# Nanobody mutations against a DUF1330 domain-containing protein

The target was a DUF1330 domain-containing protein from Actinomycetes.

Target sequence: MTVRLCALLWPHDGKDTELRRYEDAVLPLLTEHGGTLVARETVTRTSPDDPLEIHVLEFRDQAGLDGYLTDPRRLALEDDRVRAIARSQVLRLRA

Starting nanobody, numbered sequentially along the chain: QVQLQESGGGLVQAGGSLRLSCAASGNTDTIDLMGWYRQAPGKEREFVAAIGYLGISKYADSVKGRFTISRDNAKNTVYLQMNSLKPEDTAVYYCASDFGSYWGQGTQVTVSS

Predicted starting complex, target first:
Amino acid sequence: MTVRLCALLWPHDGKDTELRRYEDAVLPLLTEHGGTLVARETVTRTSPDDPLEIHVLEFRDQAGLDGYLTDPRRLALEDDRVRAIARSQVLRLRA
Amino acid sequence: QVQLQESGGGLVQAGGSLRLSCAASGNTDTIDLMGWYRQAPGKEREFVAAIGYLGISKYADSVKGRFTISRDNAKNTVYLQMNSLKPEDTAVYYCASDFGSYWGQGTQVTVSS
Repeated sequence: MTVRLCALLWPHDGKDTELRRYEDAVLPLLTEHGGTLVARETVTRTSPDDPLEIHVLEFRDQAGLDGYLTDPRRLALEDDRVRAIARSQVLRLRA
Repeated sequence: QVQLQESGGGLVQAGGSLRLSCAASGNTDTIDLMGWYRQAPGKEREFVAAIGYLGISKYADSVKGRFTISRDNAKNTVYLQMNSLKPEDTAVYYCASDFGSYWGQGTQVTVSS
């Protein structure tokens, strides 16, 4: 069963570049887990309530999503993620 | 909206054990990843362990072999069994879900020598 997600990402103050750098490093791992980056959008922020980036991801199945989330290369960057990203929100989209 | 509530922290002697729990409530149908992070005084928050919806788990090198993460999807609860505790494990432990979309308030674990 295909899994579709929308991720909304808010950087810590002054950490826009670090958020993008982290995402640049981990998004390529998607394909190794049956995942596809459907869209990666940068938001024209008008308030701190707006995210900086919005991603639409699609995985062939739940096992692919689990594998991506727990990929050792992604987890090796977890401290970078926590330092760069203040908030995230993940919405499961209907297939 | 998801609320996370940690429990099980406390004071323990080195070599001892604790079991932390994190119960999720609210709209939990979309929780795919749950994990534990910790922050010691004067240090940055660091990753401890994570578990995916299908039960695949990963650990920080510093806790591998001593800590075990597990989850009960029916109860929307994740557990962290901490064995062979060391003074360096002293920290506030935070439960998090879905890439840090939701965080708990934290529970203090203190390991005395």

All structures and binding outcomes described here were computed, and none was measured in an assay.

## p.Leu33Phe

The model indicated that p.Leu33Phe, in CDR1, weakened the interface relative to the starting design, which remained the template (the best design so far). Binder Leu33 had rested against Leu69 on a target helix, whereas the mutant could not be placed with confidence. Phenylalanine kept the position hydrophobic, so its larger, rigid ring may have been the difficulty.

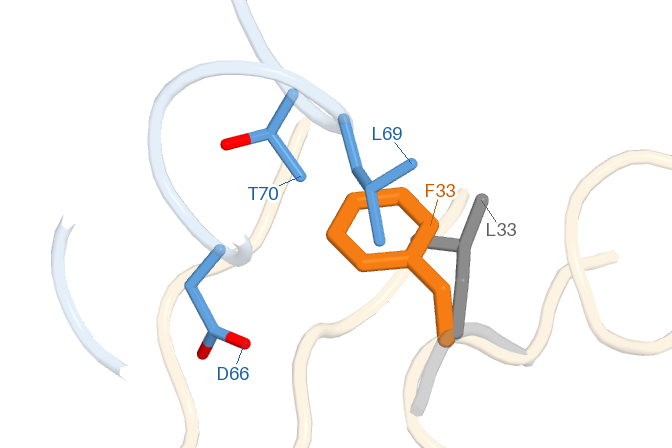
p.Leu33Phe overlaid on the template pose near target Asp66, Leu69 and Thr70, with the old side chain gray, the new one orange and target residues blue. Dashes in these pictures mark polar contacts in a single prediction; the description keeps to bonds found in a majority of the models.

## p.Gly52Arg and p.Asp98Asn

After p.Gly52Arg in CDR2 and p.Asp98Asn in CDR3, the binder was predicted to hold the target more loosely than the template did. Binder Gly52 had grazed target Asp66 and Thr70, and binder Asp98 had lain against target Val90. No reliable pose emerged, and the pairing concealed each mutation's share of the loss. Neither was kept.

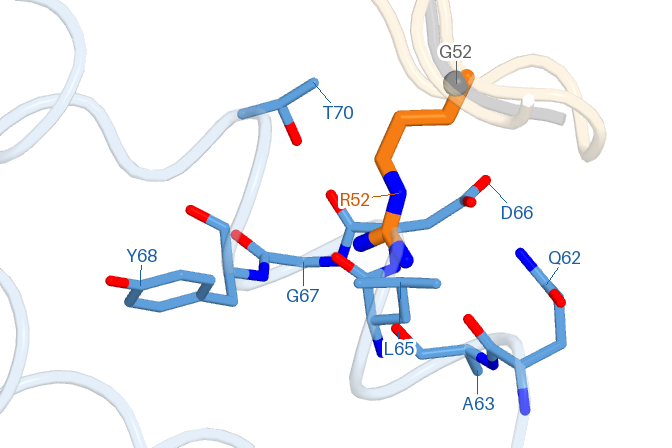
p.Gly52Arg from the double mutant, overlaid on the template pose near target Gln62, Asp66 and Thr70.

## p.Gly52Arg

Here p.Gly52Arg was examined alone. Predicted binding was diminished, and the mutation was discarded. Arginine might in principle have paired with target Asp66, but the complex had no dependable arrangement. Since even glycine reached the target helix, there was probably too little room for so long a side chain.

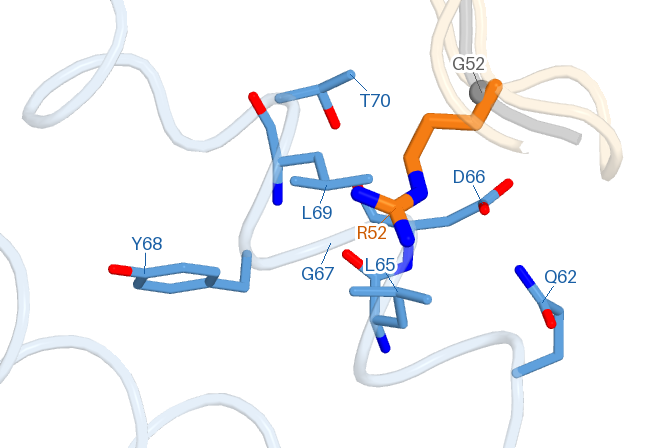
p.Gly52Arg overlaid on the template pose beside target Asp66, Leu69 and Thr70.

## p.Asp32Ser and p.Gly52Asn

Binding after p.Asp32Ser and p.Gly52Asn was computed to be reduced, so the template stood. In CDR1, Asp32 had hydrogen-bonded to target Gln62, touched Leu65 and formed a salt bridge with Arg92. The mutant's placement was uncertain. Loss of the charge, crowding at binder position 52, or both could have been responsible.

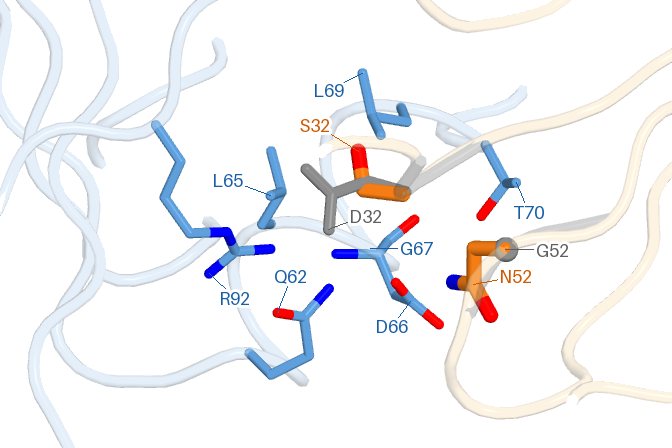
p.Asp32Ser and p.Gly52Asn overlaid on the template pose near target Gln62, Leu65, Asp66 and Arg92.

## p.Leu33Val

In the computational screen, p.Leu33Val was predicted to weaken binding and was dropped. No trustworthy pose was available to show why, although valine may have been too short to reach target Leu69. With both a larger and a smaller hydrophobic residue disfavored, leucine's shape appeared to matter.

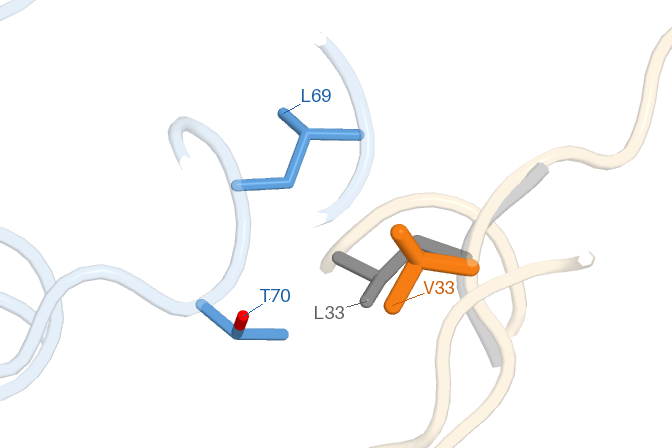
p.Leu33Val beside target Leu69 and Thr70.

## p.Tyr53Thr

Checked in silico, p.Tyr53Thr looked like an even trade and was not adopted. In CDR2, Tyr53 had leaned on target Gln62 and made a backbone hydrogen bond to target Asp66. Threonine hydrogen-bonded to both, suggesting that a small polar group could compensate for the ring.

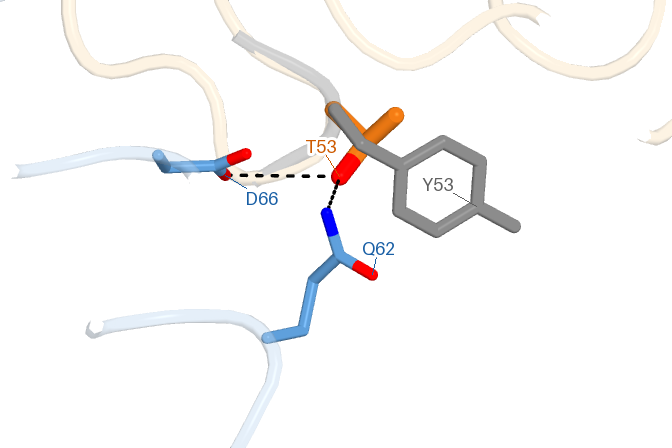
p.Tyr53Thr beside target Gln62 and Asp66.

## p.Ile56Ser

According to the model, p.Ile56Ser strengthened the interface, and this mutant became the template. The CDR2 isoleucine had contacted target Asp66 and Thr70, while serine retained only Asp66. The contacts alone did not explain the gain, though a small hydroxyl-bearing residue plausibly suited this polar patch better than a branched hydrocarbon.

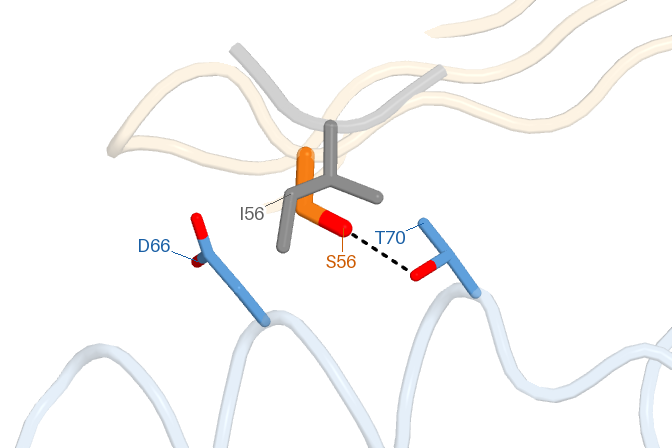
p.Ile56Ser beside target Asp66 and Thr70.

## p.Phe99Leu and p.Gly100Asn

After p.Phe99Leu and p.Gly100Asn in CDR3, the binder was expected to grip the target more tightly than the template did. Both were carried forward. Phenylalanine had lain against target Leu69, Arg74 and Arg81, with a backbone hydrogen bond to Arg81. Leucine instead touched target Leu69 and Val90, with a backbone hydrogen bond to Ser88. Where glycine had only brushed target Ser88, asparagine met the strand at Gln89 and Val90 and hydrogen-bonded to the Val90 backbone.

The pose also shifted. Binder Ile31 gained target Leu5, Leu65 and Arg92, binder Asp32 lost Leu65 and its Arg92 salt bridge, and binder Asp98 lost a backbone bond to target Ser88. Closer engagement of the target's strands may have outweighed these losses, but neither mutation could be credited alone.

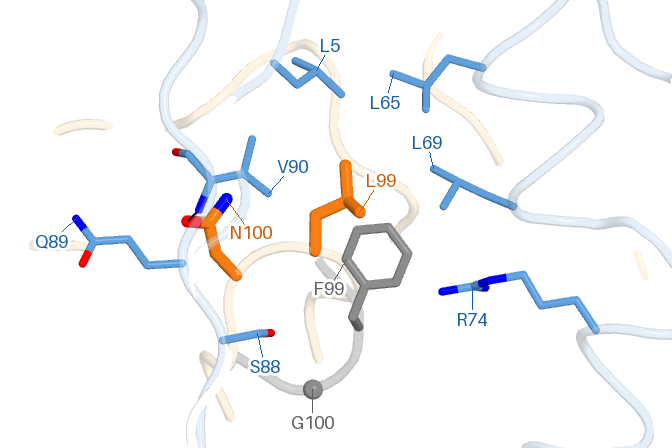
p.Phe99Leu and p.Gly100Asn with target Leu69, Arg74, Ser88, Gln89 and Val90.

## p.Ser101Leu

Here p.Ser101Leu, also in CDR3, was examined. Modelled binding was greatly diminished, and serine stayed. It had contacted target Arg87 and hydrogen-bonded to target Ser88 through both backbone and side chain. The mutant found no convincing pose, probably because leucine removed the hydroxyl and added bulk where the two backbones approached closely.

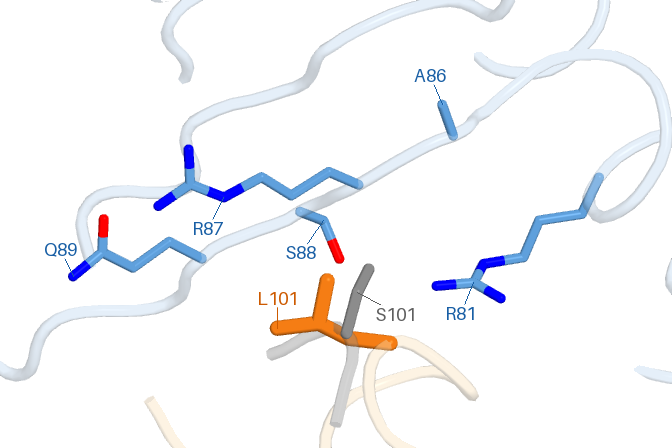
p.Ser101Leu near target Arg81, Arg87, Ser88 and Gln89.

## p.Gly52Ala

Binding after p.Gly52Ala was computed to be greatly improved, making this mutant the template. Glycine had scarcely reached target Asp66, whereas alanine settled against it, although binder Phe47 lost contact with target Leu75. The methyl group apparently filled a gap too small for arginine, and may also have stiffened the loop.

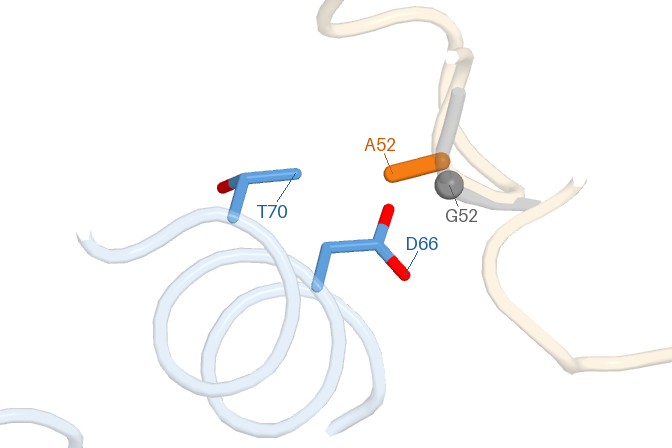
p.Gly52Ala beside target Asp66 and Thr70.

## p.Asp32Glu

In the screen, p.Asp32Glu was predicted to weaken binding severely and was rejected. Aspartate by now only skimmed target Leu69, and glutamate made no lasting target contact. Binder Asp98 also lost a backbone hydrogen bond to target Arg81. These changes hardly explained so large a penalty; the longer side chain may have disturbed CDR1.

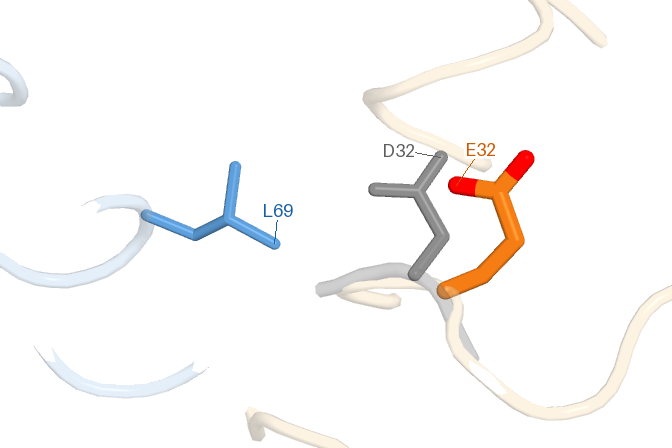
p.Asp32Glu near target Leu69.

## p.Ile31Arg and p.Leu33Tyr

Checked in silico, p.Ile31Arg with p.Leu33Tyr looked like a major downgrade, and neither was retained. Binder Ile31 had nestled against target Gln62 and Leu65, and binder Leu33 against target Leu69. The mutant could not be positioned reliably. A charge and a bulky phenol were both plausible misfits for this largely hydrophobic patch, but their effects were not separated.

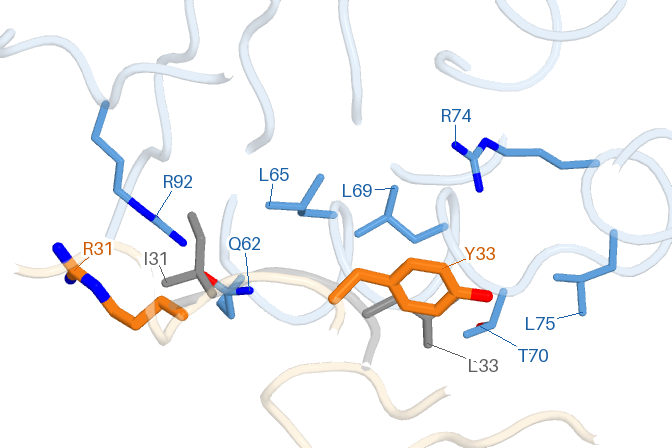
p.Ile31Arg and p.Leu33Tyr with target Gln62, Leu65, Leu69 and Arg92.

## p.Asp98Met

The model indicated that p.Asp98Met strengthened the interface, and it entered the template. Aspartate had formed salt bridges with target Arg74 and Arg81 but sat close to the negative charge of target Glu78. Methionine gave up the bridges and kept the backbone hydrogen bond to Arg81, while binder Thr30 gained hydrogen bonds to target Gln62 and Arg92. Relief from repulsion, or from the cost of burying a charge, may have been worth more than the ion pairs.

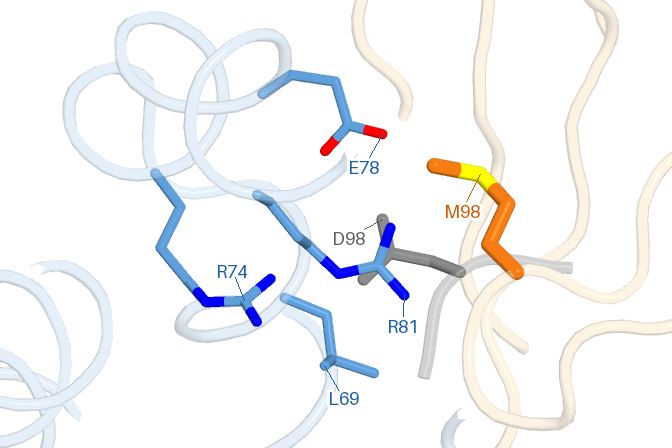
p.Asp98Met among target Leu69, Arg74, Glu78 and Arg81.

## p.Asp32Glu on the Met98 template

After p.Asp32Glu in this background, the binder was predicted to hold on far more loosely than the template, which was retained. Aspartate had made only glancing contact with target Leu69, while glutamate gained a hydrogen bond to target Gln62 and a salt bridge with Arg92. However, binder Asp29 lost its own bridge to Arg92, and binder Thr30 its bonds to Gln62. In both backgrounds, glutamate seemed to unsettle interactions made by other residues.

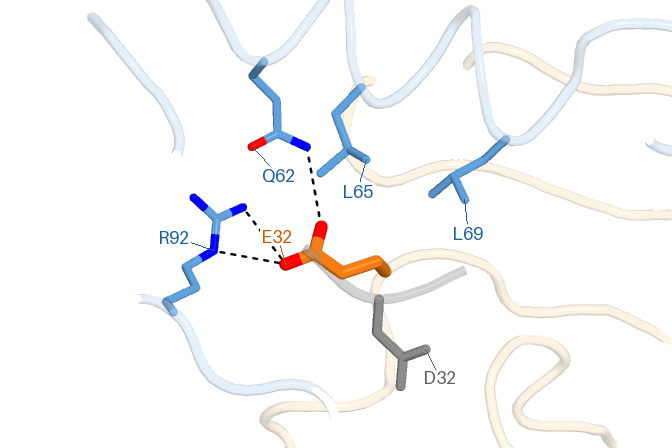
p.Asp32Glu with target Gln62, Leu65, Leu69 and Arg92.

## p.Tyr53Arg

Here p.Tyr53Arg was examined. Computed binding was diminished, and tyrosine stayed. Arginine still touched target Gln62, but lost the backbone bond to target Asp66 and brought positive charge near target Arg92, a likely source of repulsion. Binder Asp32 took over bonds to Arg92 and Gln62 from binder Asp29 and Thr30. New packing of binder Tyr37 against target Glu78 did not offset the losses.

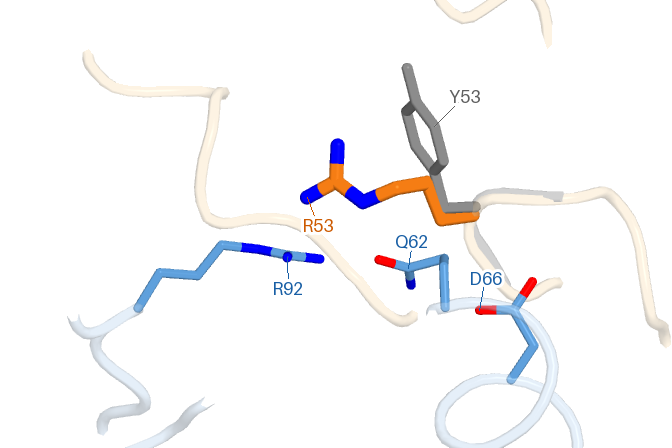
p.Tyr53Arg near target Gln62, Asp66 and Arg92.

## p.Leu33Phe on the Met98 template

Binding after p.Leu33Phe was again predicted to be reduced, and the mutation was set aside. Phenylalanine contacted target Leu69 as leucine had. Yet the salt bridge with target Arg92 passed from binder Asp29 to Asp32, and binder Thr30 lost its bonds to target Gln62. The ring apparently fitted only by rearranging CDR1.

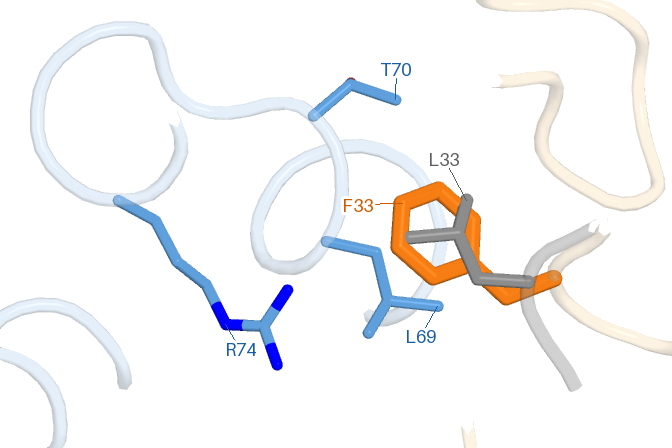
p.Leu33Phe beside target Leu69, Thr70 and Arg74.

## p.Lys58Gly

In the screen, p.Lys58Gly was predicted to strengthen binding greatly, and it was adopted. The CDR2 lysine had stretched across target Thr70, Pro72 and Leu75, whereas glycine merely grazed Leu75. In the binder framework, Tyr37 gained packing against target Glu78 and Val82, and Phe47 gained a backbone hydrogen bond to target Asp79. Binder Tyr53 lost contact with target Gln62, and binder Ser56 lost a hydrogen bond to target Thr70. Removing the long side chain may have let the framework settle closer to the helix.

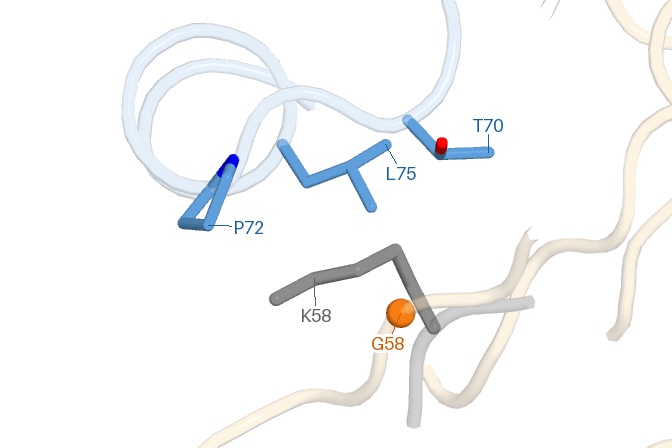
p.Lys58Gly beside target Thr70, Pro72 and Leu75.

## The final design and the target's preferences

The best design combined p.Gly52Ala, p.Ile56Ser, p.Lys58Gly, p.Asp98Met, p.Phe99Leu and p.Gly100Asn. It was predicted to bind far better than the starting nanobody, with a confidently modelled interface.

Final sequence: QVQLQESGGGLVQAGGSLRLSCAASGNTDTIDLMGWYRQAPGKEREFVAAIAYLGSSGYADSVKGRFTISRDNAKNTVYLQMNSLKPEDTAVYYCASMLNSYWGQGTQVTVSS

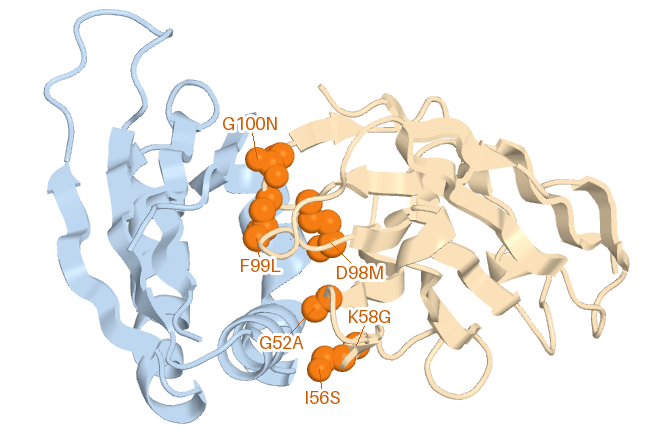
The whole final complex, with the target pale blue, the binder pale orange and side chains that differ from the start as orange spheres.

The predictions favored aliphatic side chains at binder positions 31, 33 and 99, covering target Leu5, Leu65, Leu69 and Val90. CDR2 fared best with small residues facing the helices: alanine at 52, serine at 56 and glycine at 58. Binder Tyr53 and Leu54 supplied backbone hydrogen bonds to target Asp66, and threonine was tolerated at 53. At binder position 98, neutral methionine was preferred to aspartate amid the target's mixed charges.

Polar contacts completed the modelled interface. Binder Asn100 and Ser101 bonded to the target's strand backbone, and binder Asp29 and Thr30 engaged target Arg92 and Gln62. Framework Tyr37, Glu44 and Phe47, never mutated, met the target helix from Leu75 to Arg83.

The predictions argued against phenylalanine or valine at binder position 33, arginine at 52 or 53, and leucine at 101. They also disfavored glutamate at 32, even when it formed a salt bridge of its own.